# Designing a minibinder for an isochorismatase-like protein

The target was an isochorismatase-like domain-containing protein from leotiomyceta, possibly a single domain of it.

Target sequence: MGSAAPSNALLDSYRASGFANIMGWGSNPALILVDVCKAYWTAGSPLDLSANPPAVSAIASMKRLVSAARKGNVPIIWTQIRYTSPDLADGGLFALKAKQLWIWQDGNGRGLDAPLTGLEPAPEDIVIVKKMPSAFFGTTLTEQLQRLRVDTLVICGVSTSGCVRATTLDAMQNGFRPMVVGNACGDRAPEIQEANLFDLNAKYADVVFEEEAIGHLEAGWKVKW

Starting binder sequence: MELTPIEHAILGVEVQRELYRELKARGVSQEDLNWTAIAYGAAVNVKGEDPREVAEAFREKYS

The two are predicted to dock like this:
């Protein structure tokens, strides 16, 4: 059967090529919760992830991260998706690949775009409204993080292979150290989840366990502005 | 008592928290802690291995 402490020939190959290096934490983290809404945890939703048990346990992990960030007075950012044009026209090419985007169209009436119960933005939190997978694309996120003097972005939410991945790539490219909390992210299938976490840790980010992130969030900023 | 799949996932996280604390206390590098978390997830959540057995194997690896 599989090894409990897996040998990792693939990791060895990445290291030999010069990948798989540590990013490292900065001094001033912010927590971002990507697209945490009812659609991913509601029976009958086309986006429901509940058939993958780690996507369900991620809810409790995200709640612990939020609690840690509040304890450390760390900024918390929530993303929401919203389309306002008829026939999802403002979803552009994304609407061609993902036919379920109607979930986020104004006036649809289904309530699947509402925040997940127990993971709602507080009045002091930042809400980023986006139309594309990345929280950075076409939004004010870069400018807001720079104004706050954030250098590290702690990333959780859904889906690991979609909006989480896109946001992580953009965070790195915009100069924010991405810390993806793997067990606080969810996806449709465990194979997809784990393949994307491996790739993210190898090439773009640090993928960290929640206990590591909780510690940094509770400690708060090392450099106050 | 037998665990539901969700209870198994929750147990997996609890066992992993204990493993993380122990390896951190032993001075395991942050790079190795990060890759251990990924390998743990692959073993437990993809292959369905027992979290306690997976954790023990990592304790031995870093002993």
């Amino acid at each position: 059967m599989g090894s409990a402490a897996p040998s990792n020939a693939l990791l060895d190959s990445y290291r030999a090529s010069g990948f798989a290096n540590i990013m490292g934490w900065g001094s001033n983290p912010a927590l971002i919760l990507v697209d945490v809404c009812k659609a991913y945890w509601t029976a009958g939703s086309p986006l429901d992830l509940s058939a993958n048990p780690p996507a369900v346990s991620a809810i409790a992990s995200m709640k612990r991260l939020v609690s840690a960030a509040r304890k450390g007075n760390v900024p918390i950012i929530w993303t929401q998706i919203r389309y306002t044009s008829p026939d999802l026209a403002d979803g552009g090419l994304f609407a061609l690949k993902a036919k379920q985007l109607w979930i986020w169209q104004d006036g649809n009436g289904r309530g699947l775009d509402a925040p997940l119960t127990g993971l709602e933005p507080a009045p002091e939190d930042i809400v980023i409204v986006k139309k594309m997978p990345s929280a950075f694309f076409g939004t004010t996120l870069t400018e807001q993080l720079q104004r706050l003097r954030v250098d590290t972005l702690v990333i959780c939410g859904v889906s690991t292979s979609g909006c989480v991945r896109a946001t992580t790539l953009d965070a790195m490219q915009n100069g924010f150290r991405p810390m993806v909390v793997g067990n606080a992210c969810g996806d449709r299938a465990p194979e997809i989840q784990e393949a994307n976490l491996f790739d993210l840790n190898a090439k773009y980010a640090d993928v960290v366990f929640e206990e590591e992130a909780i510690g940094h969030l509770e400690a708060g900023w090392k450099v106050k502005w | 008592m037998e665990l539901t799949p969700i209870e198994h996932a929750i147990l997996g996280v609890e066992v992993q928290r204990e493993l993380y604390r122990e390896l951190k206390a032993r001075g395991v590098s942050q790079e190795d802690l990060n890759w251990t978390a990924i390998a743990y997830g692959a073993a437990v959540n993809v292959k369905g291995e027992d979290p306690r057995e997976v954790a023990e194997a990592f304790r031995e690896k870093y002993s």

All structures and binding outcomes described here came from computation, and none was measured.

## Nonpolar positions along the helices

The first variant, V13A, was predicted to bind more weakly than the starting design. Val13, in the binder's first helix, had only grazed the target around Ser57, Asn183 and Phe209, and alanine made no lasting contact. The binder's Asn34 gained contact with target Val208, but its Arg17 lost a salt bridge to target Glu211. Valine's bulk may have helped seat this helix.

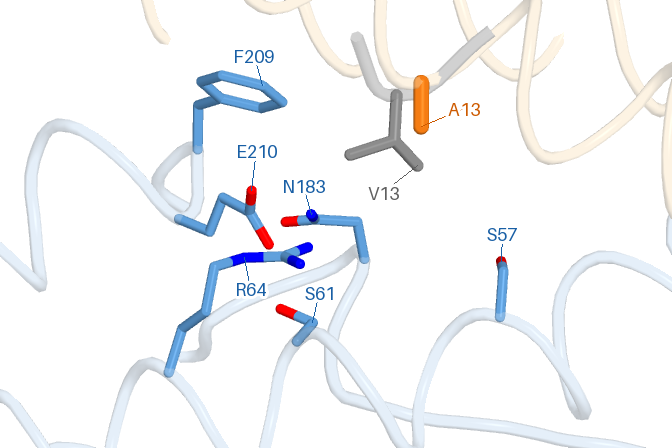
V13A is shown near target Ser57, Asn183 and Phe209, with the old side chain gray, the new one orange and target residues blue. In every panel, a dashed line is a polar contact in that particular model; some don't hold up in repeat predictions, and the text doesn't count them.

I38Q+F58P was predicted to bind far more weakly, and no reliable bound arrangement emerged. Ile38, in the second helix, had rested against target Phe198, Asn201 and Val207, while Phe58, in the third, had covered target Ala5 and Pro6. Glutamine brings a polar amide to a largely nonpolar patch, and proline tends to break helices, so either could have been responsible.

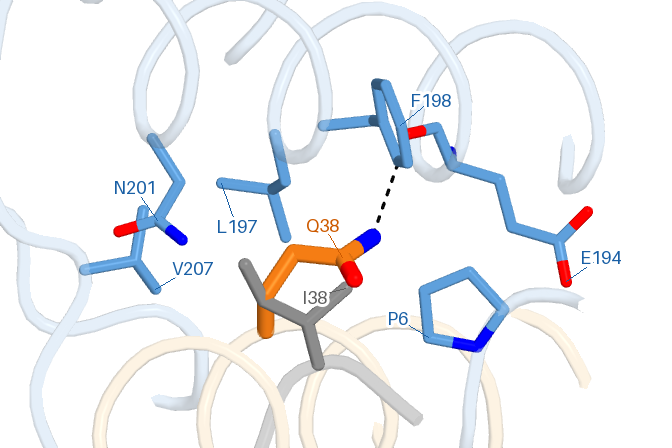
I38Q is shown with target Leu197, Phe198, Asn201 and Val207.

A9M+W35H was also predicted to bind far more weakly, with its placement on the target left uncertain. Ala9, in the first helix, had sat against target Pro53. Trp35, in the second, had spanned target Leu11, Ala20, Phe198, Asn201 and Ala202. The smaller, more polar histidine might have filled that site poorly, although methionine could also have caused crowding.

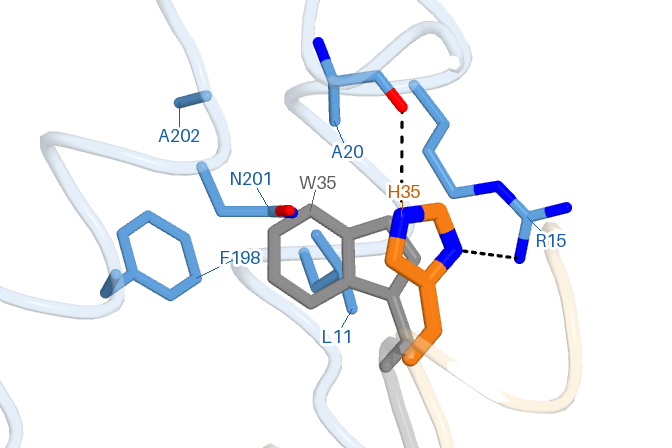
W35H is shown with target Leu11, Ala20, Phe198, Asn201 and Ala202.

## The end of the second helix and the adjoining loop

E49A left predicted binding about the same. Glu49, in the binder loop after the second helix, had merely brushed target Ser3 and Ala4, and alanine kept no regular contact. The charge apparently contributed little, and the starting design remained the best so far.

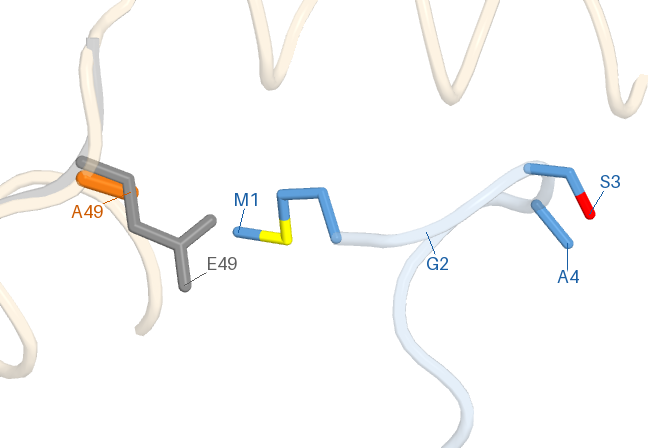
E49A is shown beside target Ser3 and Ala4.

With V46L, the binder was again predicted to bind about as tightly as before. Val46, late in the second helix, had lain against target Pro190, Glu191 and Glu194. Leucine retained Pro190 and Glu191 but not Glu194, so its extra carbon seemed to offer nothing on this mostly acidic surface. It was not kept.

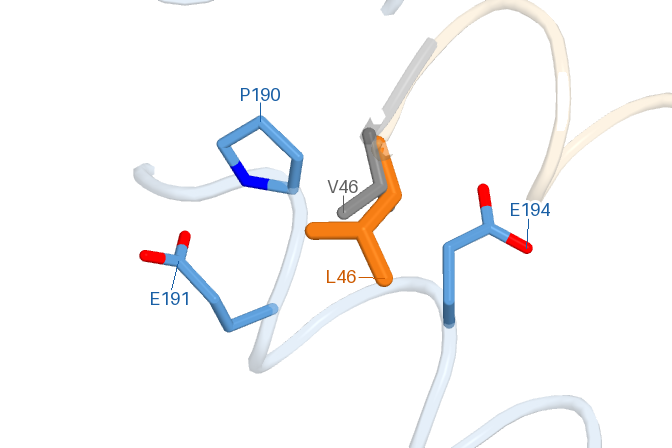
V46L is shown with target Pro190, Glu191 and Glu194.

## The first helix and the target's Phe209 to Glu212 stretch

Q16F was predicted to bind more tightly and became the best design so far. Position 16, in the first helix, contacted target Phe209 both before and after, but an aromatic ring probably suited that partner better than a polar amide. The binder's Val13 now also met Phe209, and its Ala9 reached target Pro54, suggesting a more snugly seated helix. Subsequent variants were built with Phe16.

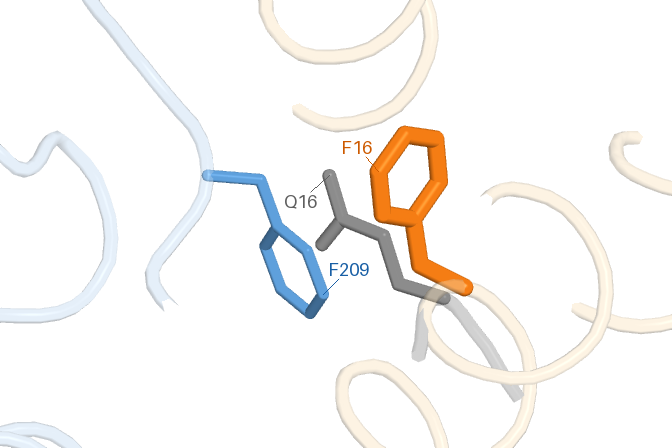
Q16F is shown next to target Phe209.

The variant R17V was predicted to bind more weakly than the Q16F design. Arg17, in the first helix, had lain along target Phe209 and formed salt bridges with Glu210 and Glu211, despite the like charge of target Arg64 nearby. Valine kept only the Phe209 contact. Reaching the glutamates apparently mattered more than escaping the repulsion.

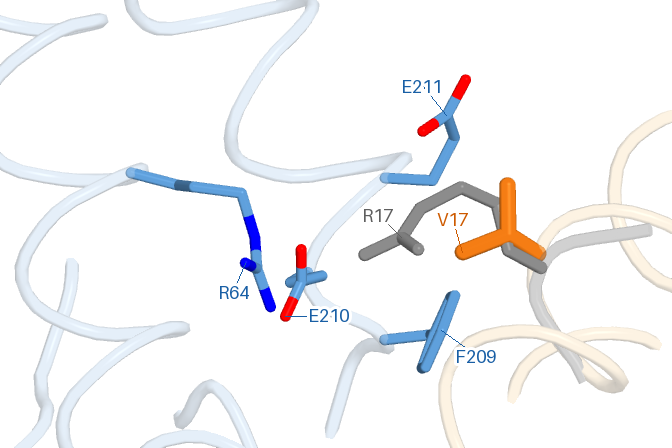
R17V is shown with target Arg64, Phe209, Glu210 and Glu211.

K24R made no appreciable difference to predicted binding and was set aside. Lysine and arginine, toward the end of the first helix, each formed a salt bridge with target Glu212. Either long, positive side chain seemed adequate.

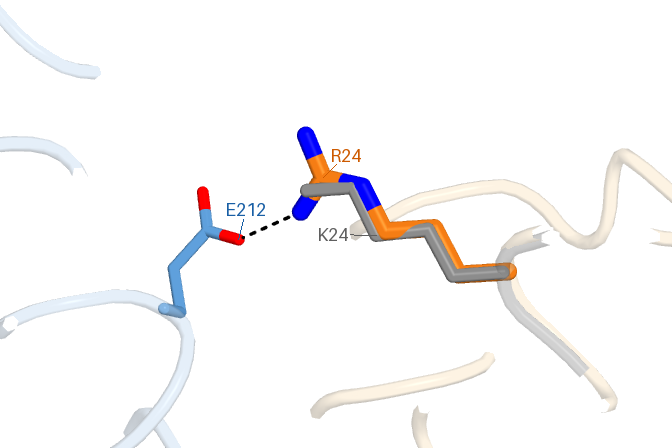
K24R is shown beside target Glu212.

For F16V+I38V, the prediction was weaker binding. The binder's Val16 still touched target Phe209, and its Val38 still met target Phe198, Asn201 and Val207. However, binder Val13 and Arg17 lost their contacts with Phe209, shifting toward target Asn183 and Arg64, respectively. Binder Tyr20 also lost its hydrogen bond to target Glu212, while binder Gln30 gained one. The smaller side chains may have let the first helix slip, though this variant alone could not separate their effects.

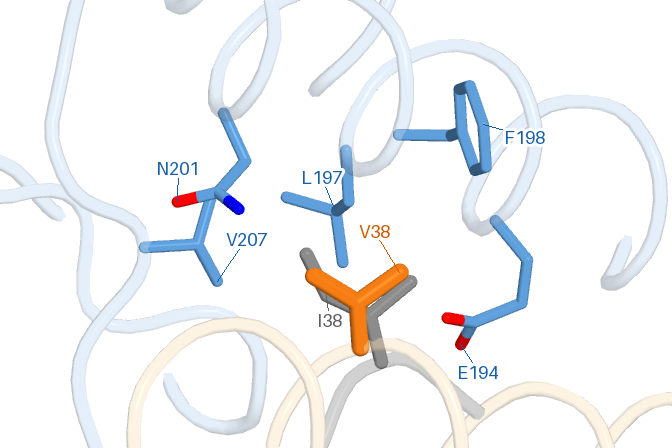
I38V is shown with target Phe198, Asn201 and Val207.

Y20D+F58Y was predicted to bind far more weakly. Tyr20, in the first helix, had stretched across target Phe209, Glu211 and Glu212, hydrogen bonding to Glu212. Aspartate scarcely reached Glu211, and the binder's Arg21 no longer lay against that residue. In the third helix, Tyr58 kept target Ala5 but lost Pro6. Replacing a broad ring with a negative charge beside glutamates was a plausible cause, but the two substitutions were not tested separately.

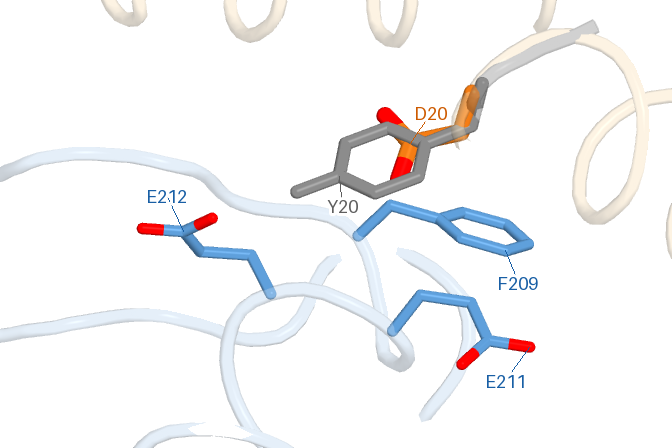
Y20D is shown with target Phe209, Glu211 and Glu212.

R21K+E53N was predicted to bind about as well as the best design so far and was not adopted. In the first helix, Arg21 had formed a salt bridge with target Glu211, whereas lysine only skimmed it. Position 53, in the third helix, remained in marginal contact with target Ser3. The bridge seemed dispensable, perhaps because binder Arg17 also served Glu211.

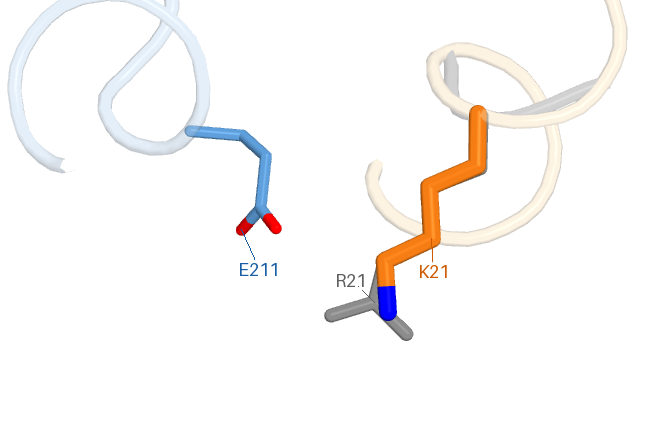
R21K is shown beside target Glu211.

## The second and third helices

I38V on its own left predicted binding essentially unchanged, so isoleucine stayed. Valine preserved the second helix's contacts with target Phe198, Asn201 and Val207, suggesting that a slightly smaller nonpolar side chain sufficed. This pointed to F16V as the likelier source of the earlier loss with F16V+I38V.

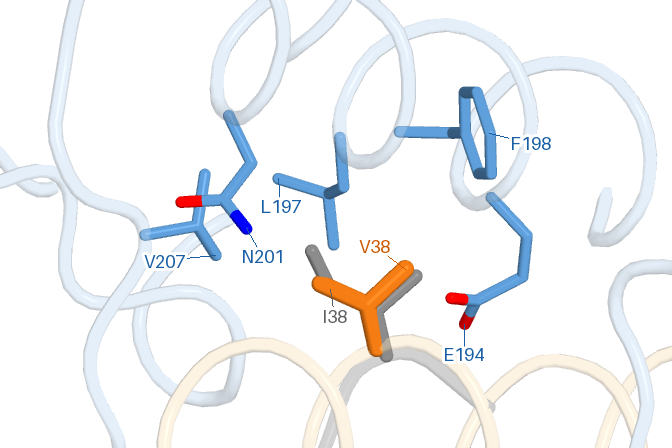
I38V is shown among target Leu197, Phe198, Asn201 and Val207.

Predicted binding also held level with E53S, which was not retained. Glu53, in the third helix, had only fleetingly approached target Ser3, and serine made no persistent contact. As with asparagine earlier, removing the charge at this peripheral position seemed to matter little.

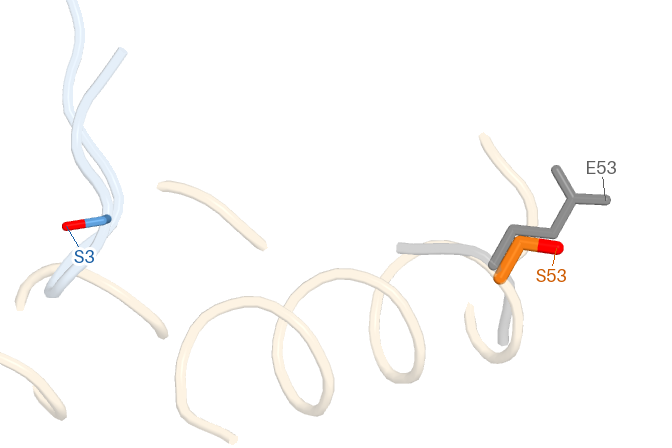
E53S is shown near target Ser3.

A42T was predicted to bind neither more tightly nor more weakly, and Ala42 stayed. Both side chains, in the second helix, made only glancing contact with target Glu194. Threonine offered a hydroxyl group, but no hydrogen bond to the target appeared.

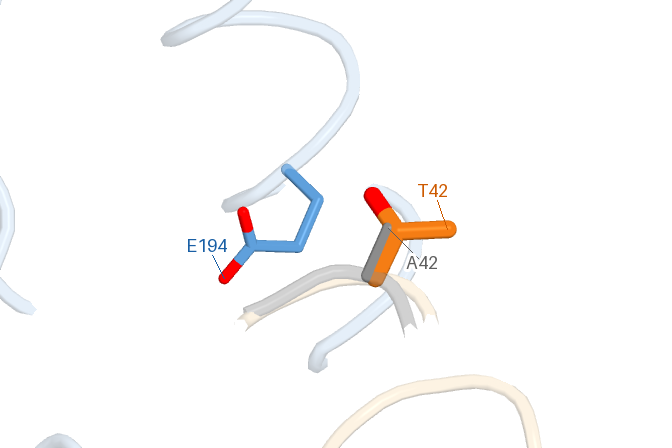
A42T is shown near target Glu194.

## The surfaces around the target's Pro53, Phe198 and Phe209

V13S+R17K was predicted to bind more weakly than the Q16F design. In the first helix, serine gave up Val13's contact with target Phe209. Lys17 kept Phe209 and the Glu210 salt bridge but lost Glu211, while remaining near target Arg64. Binder Pro5 and Ala9 lost target Pro53 and Pro54, respectively, and the hydrogen bond to target Glu212 passed from binder Tyr20 to Gln30. Either substitution could have contributed, since V13A and R17V had each lowered predicted binding alone.

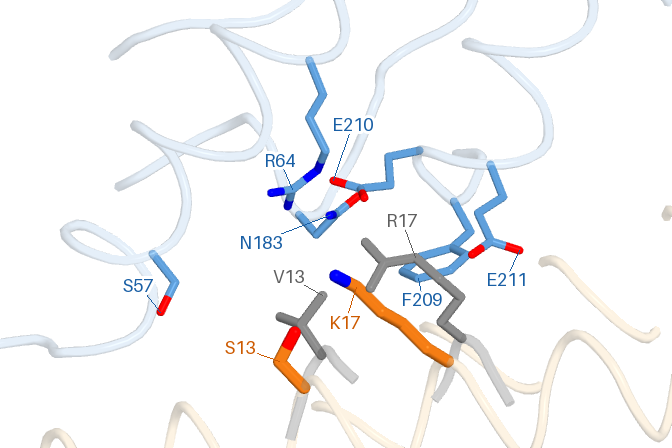
V13S+R17K is shown with target Arg64, Phe209, Glu210 and Glu211.

Weaker binding was likewise predicted for A9S+A39D. Ser9, in the first helix, hydrogen bonded to target Ser57 and the backbone of Pro53, but lost Pro54. Asp39, in the second helix, exchanged alanine's contact with target Pro6 for a hydrogen bond to Asn8, and binder Asn34 lost target Val207. The new bonds may not have repaid the cost of drawing polar groups out of water, particularly a charged one.

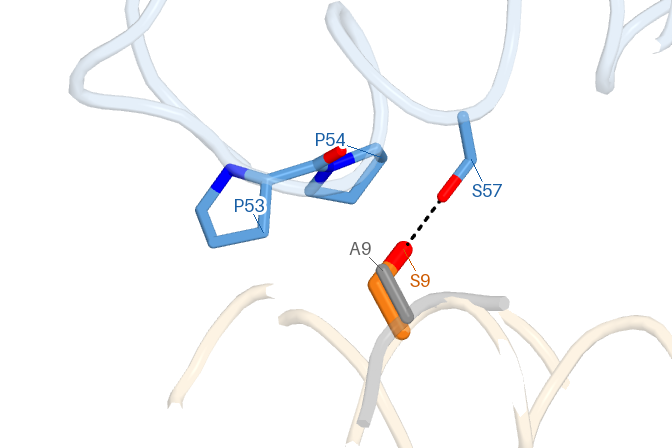
A9S is shown with target Pro53, Pro54 and Ser57.

A37H+A39F was predicted to bind more tightly, and both substitutions joined Phe16 in the best design so far. In the second helix, Ala37 had hardly reached target Phe209, whereas histidine lay against Gly182, Asn183, Val208 and Phe209 and hydrogen bonded to the Asn183 backbone. Phe39 left target Pro6 for Asn8, Leu11 and Phe198, while binder Ala57 lost target Ala4. Both rings appeared to fill space that alanine had left open, but their separate contributions were unknown.

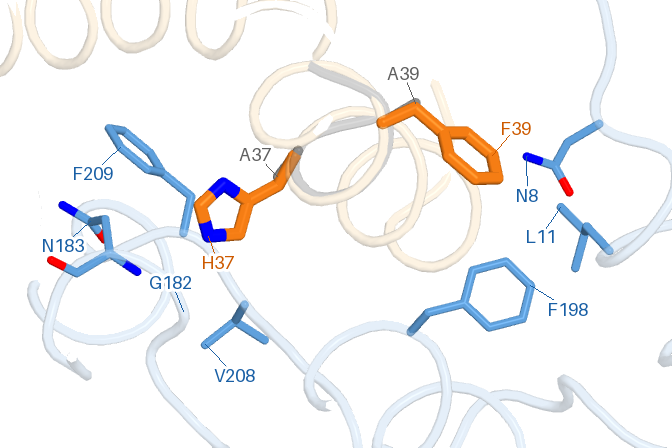
A37H+A39F is shown with target Asn8, Leu11, Asn183, Phe198, Val208 and Phe209.

A9M+A57K, added to that design, was predicted to bind more weakly. Met9, in the first helix, kept alanine's contacts with target Pro53 and Pro54, and position 57, in the third, made no lasting contact either way. Binder Ile6 gained target Pro53, and binder Asp32 gained target Ala5 and a hydrogen bond to Ser3. Meanwhile, binder His37 no longer rested against target Asn183, nor binder Ile38 against target Leu197. Methionine may have nudged the binder aside, but the contacts did not clearly explain the result.

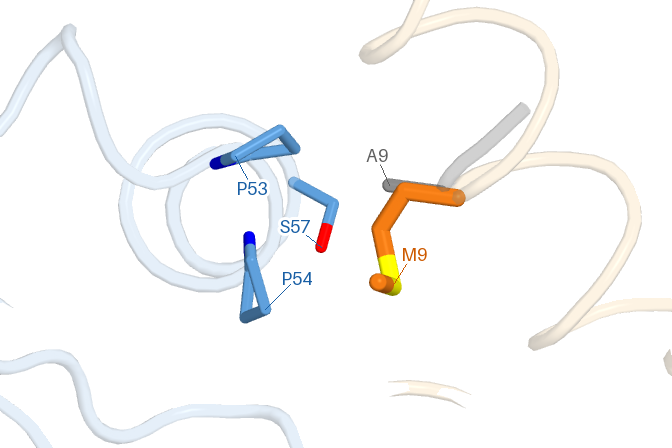
A9M is shown with target Pro53, Pro54 and Ser57.

## What the target wants from a binder

The best design overall carried Q16F+A37H+A39F. It was predicted to bind more tightly than the starting design, with a confidently modelled interface.

Final binder sequence: MELTPIEHAILGVEVFRELYRELKARGVSQEDLNWTHIFYGAAVNVKGEDPREVAEAFREKYS

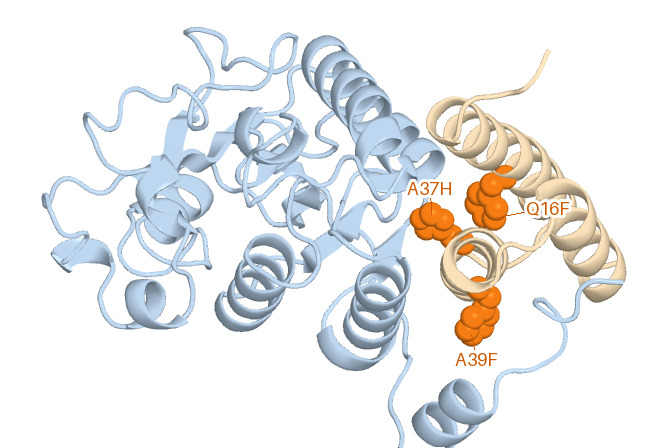
The final complex is shown with the target pale blue, the binder pale orange and the side chains that differ from the start as orange spheres.

The predictions favored nonpolar and aromatic side chains around two target phenylalanines. Phe209 was best served by binder Phe16, supported by Val13, Tyr20 and His37, which also reached the target's Asn183 backbone. The patch around target Phe198 and Leu11 was covered by binder Trp35, Phe39 and a branched nonpolar residue at position 38, either isoleucine or valine. His37 and Phe39 were favored as a pair, and the evidence for Trp35 and Tyr20 came from their contacts and from double substitutions.

Along target Glu210 to Glu212, the predictions favored long, positive side chains, especially arginine at binder position 17. Lysine or arginine served at positions 21 and 24. Binder positions 42, 46, 49 and 53 tolerated the substitutions tried without a predicted gain.

The predictions argued against shrinking binder positions 13, 16 or 17. Less certainly, because these changes came in pairs, they also disfavored replacing Ala9 beside the target's prolines, putting aspartate at binder positions 20 or 39, making positions 35 or 38 more polar, and placing proline in the third helix. Added hydrogen bonds were no guarantee of tighter predicted binding, and the gains came with rings that fitted against the target's surface.